The target is the PAH domain of the transcriptional regulatory protein SIN3 from Saccharomyces cerevisiae.

Target sequence: RPLNVKDALSYLEQVKFQFSSRPDIYNLFLDIMKDFKSQAIDTPGVIERVSTLFRGYPILIQGFNTFLPQG

Starting minibinder sequence: MSEEEKIKEKEEDLEMLKLFREFVLEYLEENGNPPLDGQQFIKALADLVTIERFALKVKDPEAMKEFIKEVLKNQ

Predicted structure:
């Protein structure tokens, strides 16, 4: 189903919840988003870094994959 | 920093995060919440992160509400 800005907000809140005891990981996620915003990395770069960062957290990878193009 | 100061700062952060959620939802109610493709979704997520960092840095609800409008209008 198509996602919207409200779904992005929900995902950010889910990430905050999952890493509430690991603020170091949450801050790395925020840095990836900042790098995207500053155009230091592109969409494929975000996908690769987020997938690597969230390795071991299948619910977050599953949620993130819902908005990726199917190849 | 004392334990009491850490607790107060965390409570202030939680209040700002509560307002962040409320103001974003209010913006979407008033201005629309259209479907996004994958690239637009990642941009929306990055925009929300930018707003959250601003909110926690500035700790000013009116400034946050204005910044939400500025950032999300480019969605």
């Amino acid at each position: 189903r198509p996602l919207n800005v409200k779904d992005a907000l929900s995902y950010l809140e889910q990430v905050k919840f999952q890493f509430s005891s690991r603020p170091d990981i949450y801050n790395l996620f925020l840095d990836i988003m900042k790098d995207f915003k500053s155009q230091a990395i592109d969409t494929p770069g975000v996908i690769e870094r987020v997938s690597t960062l969230f390795r071991g957290y299948p619910i977050l990878i599953q949620g993130f994959n819902t908005f990726l193009p199917q190849g | 920093m004392s334990e009491e100061e850490k607790i107060k700062e965390k409570e202030e952060d939680l209040e700002m995060l509560k307002l962040f959620r409320e103001f974003v939802l209010e913006y979407l109610e008033e201005n629309g919440n259209p479907p996004l493709d994958g690239q637009q979704f990642i941009k929306a997520l990055a925009d929300l992160v930018t707003i959250e960092r601003f909110a926690l840095k500035v700790k000013d609800p009116e400034a946050m509400k204005e910044f939400i409008k500025e950032v999300l209008k480019n969605q």

Every structure and binding outcome here is a computed prediction, not a measurement.

## L48R+Q75L

Binder L48, on helix 2, rests against target A8 and L9, while the terminal Q75 grazes target V5. Is L48R+Q75L predicted to bind more poorly than its parent sequence, the starting design?

Yes, far more poorly. R48 reaches target L9 and L12 but sits near the positive K16. A charge in this greasy spot is the likely problem, since L75 still only grazes the target.

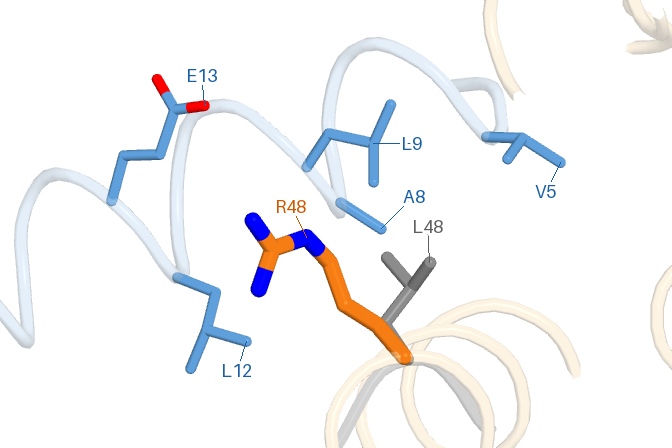
L48R, with the old side chain gray, the new one orange, and target V5, A8, L9, L12 and E13 blue. The close-ups each come from a single predicted structure, whose polar contacts are dashed; the text goes by what most predictions agree on, which may be fewer bonds.

## D47Y+V49F

On binder helix 2, D47 forms a salt bridge with target K37, and V49 touches target L12, L30 and M33. What should we expect from D47Y+V49F?

Much weaker predicted binding. Y47 leans on K37 without the charge pairing, and F49 picks up target Y26 and F29 but loses M33. The ring may be too bulky for this patch.

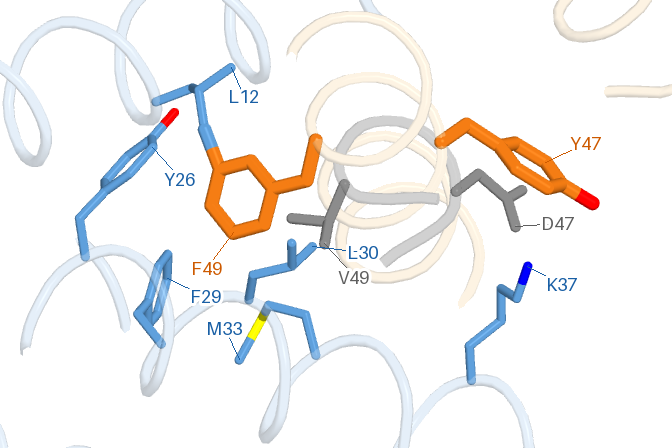
V49F+D47Y with target L12, Y26, F29, L30, M33 and K37.

## N33Q+P35F

In the binder's loop, N33 hydrogen-bonds to target N4 and the backbone of V5 and K6, while P35 touches target P2. Does N33Q+P35F leave binding unchanged?

No, predicted binding goes down. F35 still meets P2 and Q33 still holds N4, but the bonds to the backbone disappear. Glutamine's extra carbon may push its amide out of position.

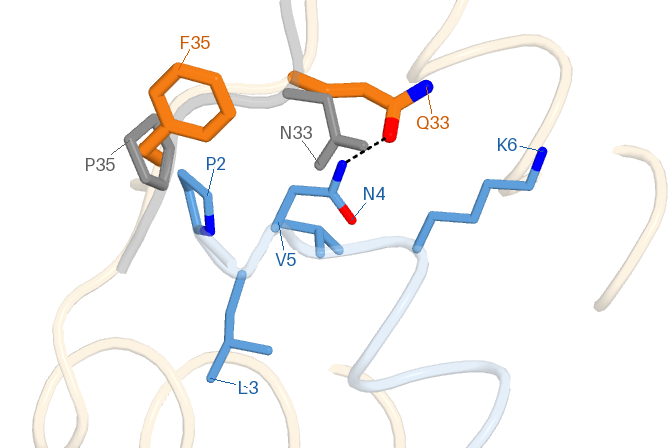
N33Q+P35F beside target P2 through K6.

## F41T+A46Y

On binder helix 2, F41 contacts target L3, D7, A8 and F67, and A46 faces target M33 and F36. Should F41T+A46Y be avoided?

Yes, modelled binding drops sharply. T41 keeps only F67, adding a hydrogen bond to its backbone. Y46 lies across target M33, K34 and K37, and binder D47 loses its salt bridge. The mutant plausibly leaves a gap at one site and crowds the other.

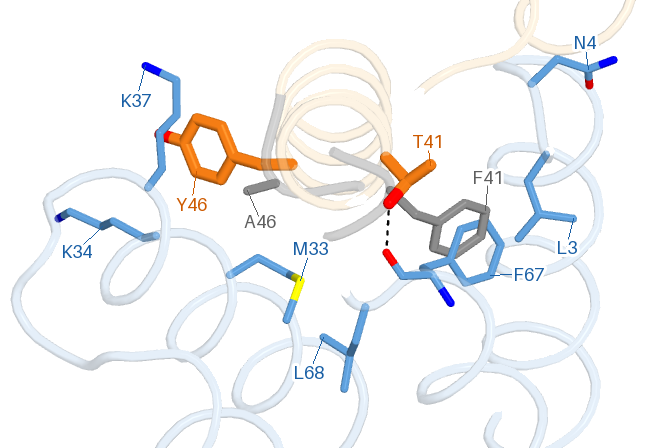
F41T+A46Y with target L3, N4, M33, K34, K37, F67 and L68.

## P34D+A44Y

Binder P34, in the loop, skims target L3 and N4, and A44, on helix 2, skims target V5 and A8. Does P34D+A44Y raise binding?

It doesn't; it lowers it in the prediction. D34 stays peripheral and Y44 settles on V5, but binder F41 loses target L3 and D7, and binder L45 loses target A8. The tyrosine may gain its contact at its neighbors' expense.

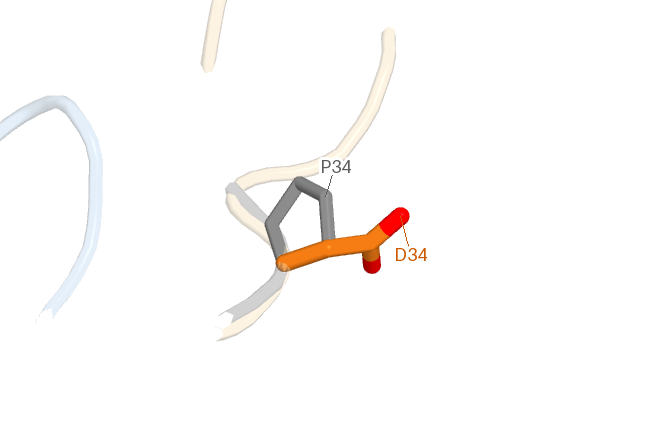
P34D, with no target residue near enough to draw.

## L28F+L36F

Binder L28, on helix 1, touches target V5 and K6. In the loop, L36 lies against target N4 and V5 and shares a backbone hydrogen bond with L3. Would a colleague be justified in expecting weaker binding from L28F+L36F?

Yes, the prediction agrees. Binder F36 preserves the leucine's contacts, but F28 loses K6, and binder N33 loses its bonds to N4 and V5. The larger rings may nudge the loop out of place.

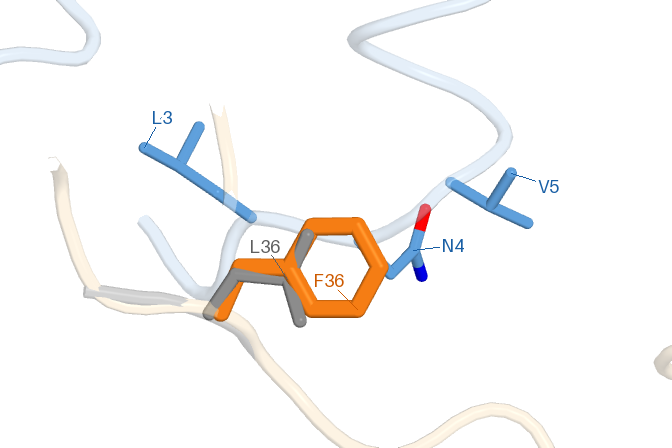
L36F against target L3, N4 and V5.

## V49I+E52Q

Binder V49 sits among target L12, L30 and M33. A turn along helix 2, E52 pairs with target K16 and hydrogen-bonds to Y26. What is the expected outcome of V49I+E52Q?

Predicted binding improves, and this mutant becomes the parent sequence. I49 keeps the valine's contacts and adds target F29, while Q52 holds Y26 without the salt bridge. An extra carbon may fill the hydrophobic patch better, though either edit could be responsible.

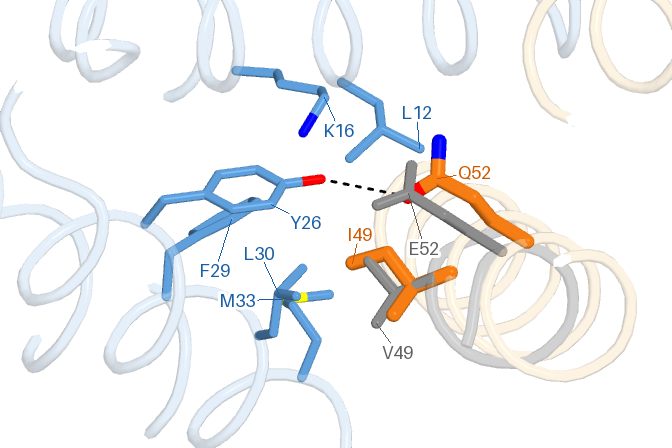
V49I+E52Q with target L12, K16, Y26, F29, L30 and M33.

## L45W+L48Y

On helix 2, binder L45 nestles among target A8, Y11, L12, F29, M33 and F64, and binder L48 covers A8 and L9. Does binding stay the same with L45W+L48Y?

No, computed binding falls steeply. W45 gains target F67 and a bond to the A8 backbone but loses L12 and F29, while Y48 trades A8 for L12. These sites seem better shaped for leucine than for rings.

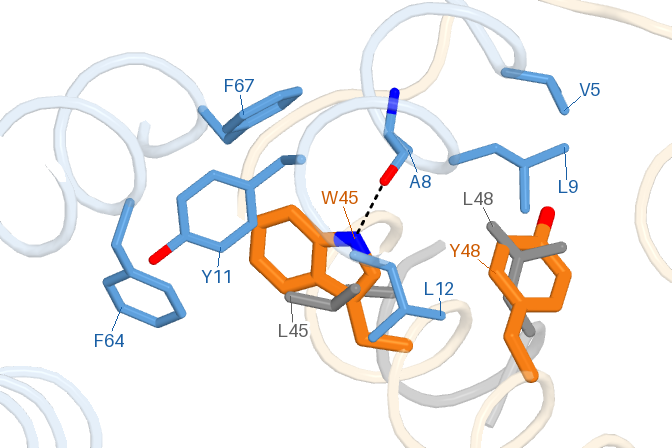
L45W+L48Y with target V5, A8, L9, Y11, L12, F64 and F67.

## L25W+I49V

Binder L25, on helix 1, touches target K6 and L9, and I49 touches target L12, F29, L30 and M33. Is L25W+I49V one to avoid?

Not necessarily; it is predicted to be about neutral, and the parent sequence stays. W25 loses L9 and V49 loses F29, while binder E29 gains a salt bridge to K6. The changes may be individually small, or they may cancel.

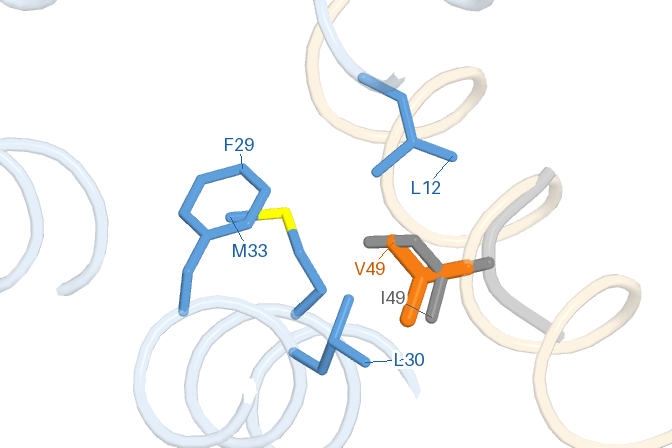
I49V among target L12, F29, L30 and M33.

## I42L+R53E

On binder helix 2, I42 fits against target F36, V46, I47 and F64, while R53 only brushes target L30. Does I42L+R53E strengthen binding?

It doesn't; predicted binding is far weaker. The binder docks differently, and neither new residue keeps a steady hold on the target. With the whole arrangement changed, the contacts cannot say which edit is to blame.

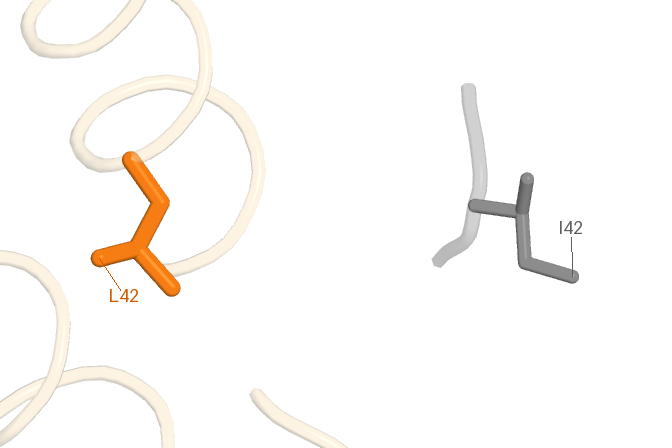
I42L, with the old binder overlaid on the new pose and no target residue near enough to draw.

## I42V+K43V

Binder I42 contacts target F36, V46, I47 and F64, and its neighbor K43 hardly reaches F36. Is it true that I42V+K43V is expected to bind more poorly than the parent sequence?

Yes, modelled binding weakens. V43 now rests on F36, and V42 swaps target I47 for M33. Farther away, binder N33 loses its bonds to target N4 and K6, so the shorter valine at 42 may subtly reseat the binder.

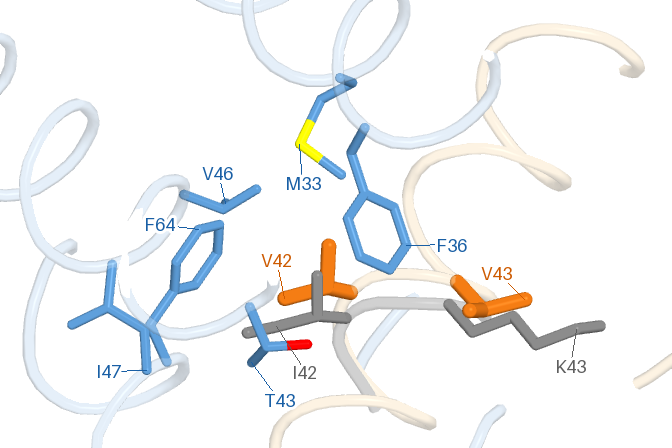
I42V+K43V with target M33, F36, T43, V46, I47 and F64.

## L36Y+Q52Y

Binder L36 runs alongside target L3, N4 and V5, and Q52 hydrogen-bonds to target Y26. How is L36Y+Q52Y likely to fare?

Predicted binding is much diminished. Both tyrosines keep the old contacts, and Y52 adds packing against target Y26 and L30, so the local contacts don't explain the drop. Losses elsewhere, including binder N33's bond to target K6, may contribute.

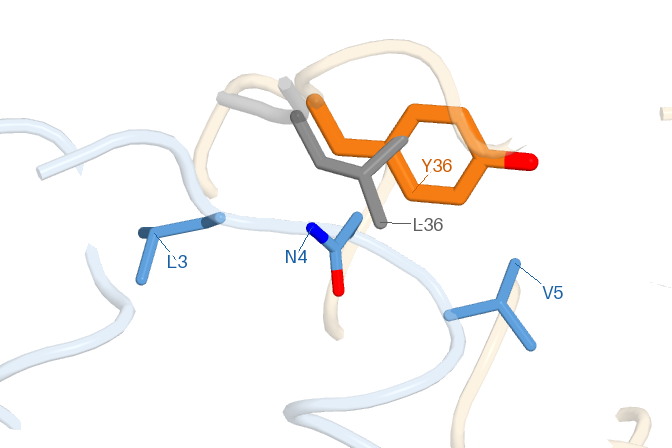
L36Y beside target L3, N4 and V5.

## L17D+L45F

Binder L17, on helix 1, just grazes target K16, while L45 fills the hollow lined by target A8, Y11, L12, F29, M33 and F64. Does L17D+L45F leave binding as it is?

No, it goes down a long way in the model. D17 makes a salt bridge with K16, but F45 loses F64. As with tryptophan, a ring at 45 may fit poorly, although neither is tested alone.

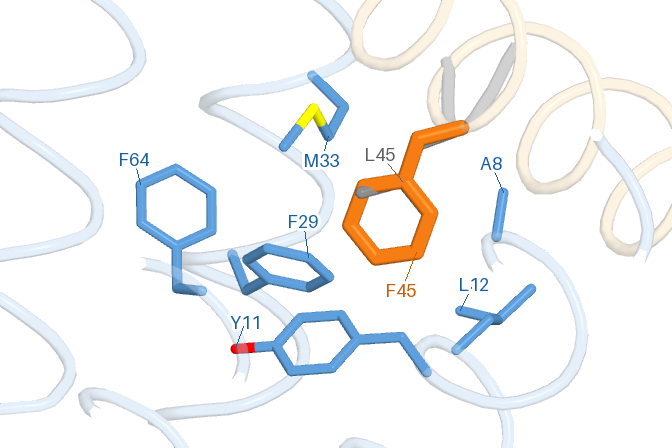
L45F among target A8, Y11, L12, F29, M33 and F64.

## F23G+I42R

Binder F23, on helix 1, has no lasting target contact, and I42 sits against target F36, V46, I47 and F64. Should we steer clear of F23G+I42R?

No, it boosts predicted binding, and both edits join the parent sequence. R42 keeps F36, I47 and F64 and adds a hydrogen bond to the F64 backbone. Arginine's carbon stem probably serves as a hydrophobic side chain while its tip finds a polar partner. An indirect effect of G23 remains possible.

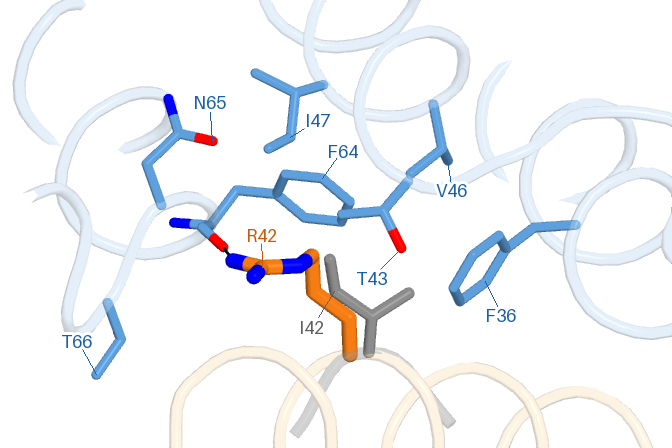
I42R with target F36, T43, V46, I47, F64, N65 and T66.

## D47N+R53E

Binder D47 pairs with target K37. In this parent sequence, R53 touches target L30 and pairs with D31, but also lies near the positive K34. Does D47N+R53E raise binding?

It does, slightly, in the prediction, and both edits are carried forward. N47 holds K37 through a hydrogen bond, and E53 forms a salt bridge with K34. Turning repulsion into attraction may just outweigh the pairings given up. Evidently E53 can be accommodated here, unlike in the I42L+R53E mutant.

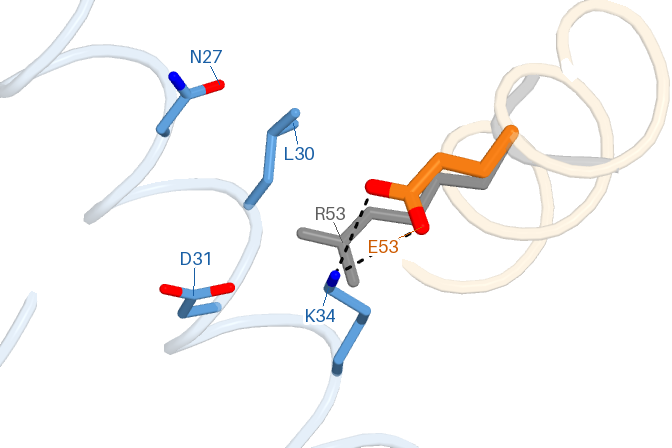
R53E near target N27, L30, D31 and K34.

## N33L+N47D

Binder N33 hydrogen-bonds to target N4 and the V5 backbone, and N47 to target K37. Is it fair to suspect that N33L+N47D binds more poorly than the parent sequence?

Yes, predicted binding is far poorer, and the binder's placement is too uncertain to read contacts from. Earlier parent sequences carry D47, so suspicion falls on L33, whose side chain cannot make hydrogen bonds.

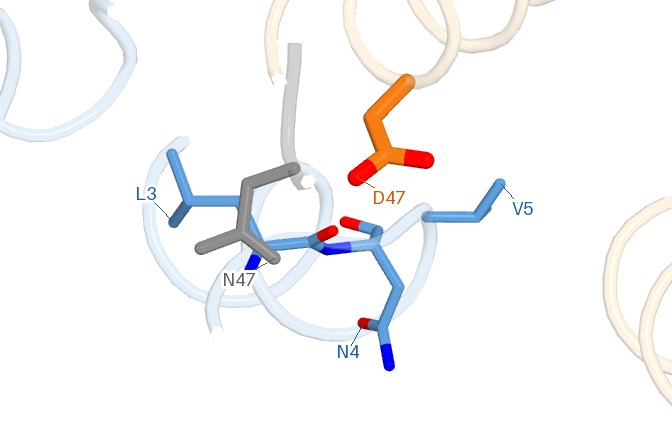
N47D, with the old binder overlaid on the new pose and target L3, N4 and V5 drawn.

## R42L+T50D

Binder R42 lies against target F36, I47 and F64 and bonds to the F64 backbone, while T50, also on helix 2, touches target K37. What is the outlook for R42L+T50D?

Predicted binding declines. L42 touches target M33, F36, T43, V46, F64 and L68, and D50 forms a salt bridge with K37. These gains may not repay the loss of I47 and the backbone bond, though D50 could carry its own cost.

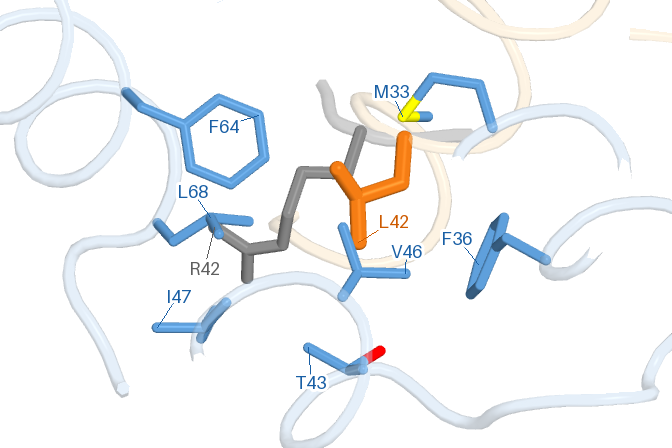
R42L with target M33, F36, T43, V46, I47, F64 and L68.

## E15K+R42F

Binder E15, on helix 1, makes no regular target contact, and R42 holds target F36, I47 and F64. Is binding unaffected by E15K+R42F?

No, computed binding goes down. K15 stays out of the interface, while F42 meets target M33, F36, T43, F64 and F67. Like leucine, it gives up I47 and the backbone bond, again suggesting that broader packing is no substitute for them.

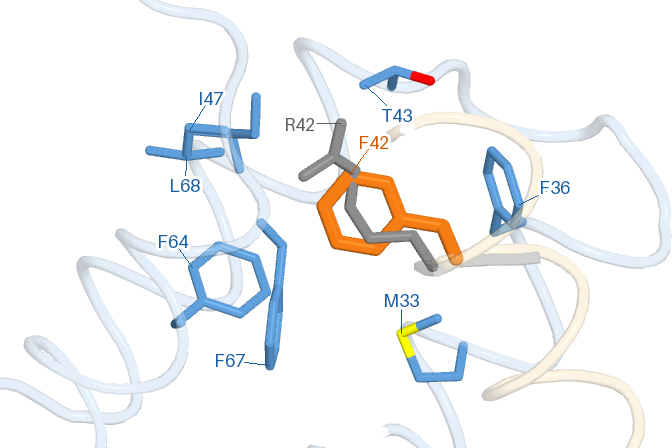
R42F with target M33, F36, T43, I47, F64, F67 and L68.

## What this target wants

The best design carries F23G+I42R+D47N+V49I+E52Q+R53E. It is predicted to bind far better than the start, with a confidently modelled interface.

Final sequence: MSEEEKIKEKEEDLEMLKLFREGVLEYLEENGNPPLDGQQFRKALANLITIQEFALKVKDPEAMKEFIKEVLKNQ

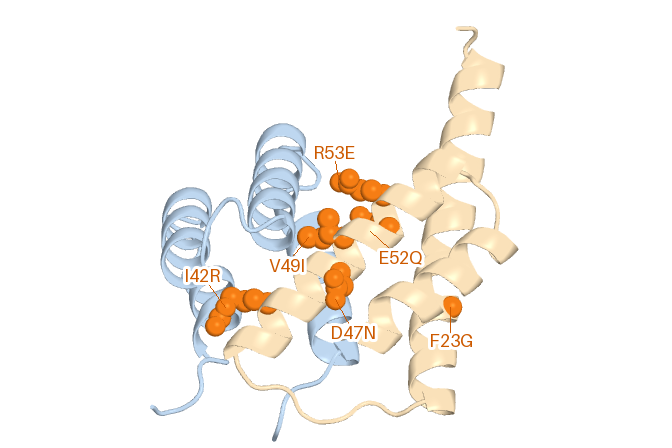
The final complex, with the target pale blue, the binder pale orange and the side chains that differ from the start as orange spheres.

Since the edits come in pairs, preferences at single positions are inferences. The predictions favor a closely fitted hydrophobic face on binder helix 2: phenylalanine at 41, leucines at 45 and 48, and isoleucine or perhaps valine at 49. Together they cover target A8, L9, Y11, L12, F29, L30 and M33. On helix 1, binder F20, V24, L25 and L28 extend that surface over target V5, K6 and L9, and binder R21 pairs with target E13.

Around this core, the predictions favor well-placed polar groups. Binder N33 and the L36 backbone fasten the loop to the target's N-terminal stretch, and arginine at 42 combines packing with a bond to the target F64 backbone. Binder Q52 suits target Y26, while N47 and E53 together offer a small gain opposite target K37 and K34.

The predictions disfavor mutants that put rings at binder positions 36, 45, 46, 48 or 49, place a charge at 48, shrink F41, or replace N33 or R42. A new salt bridge or extra packing is no guarantee of better predicted binding when the core fit or the backbone hydrogen bonds are disturbed.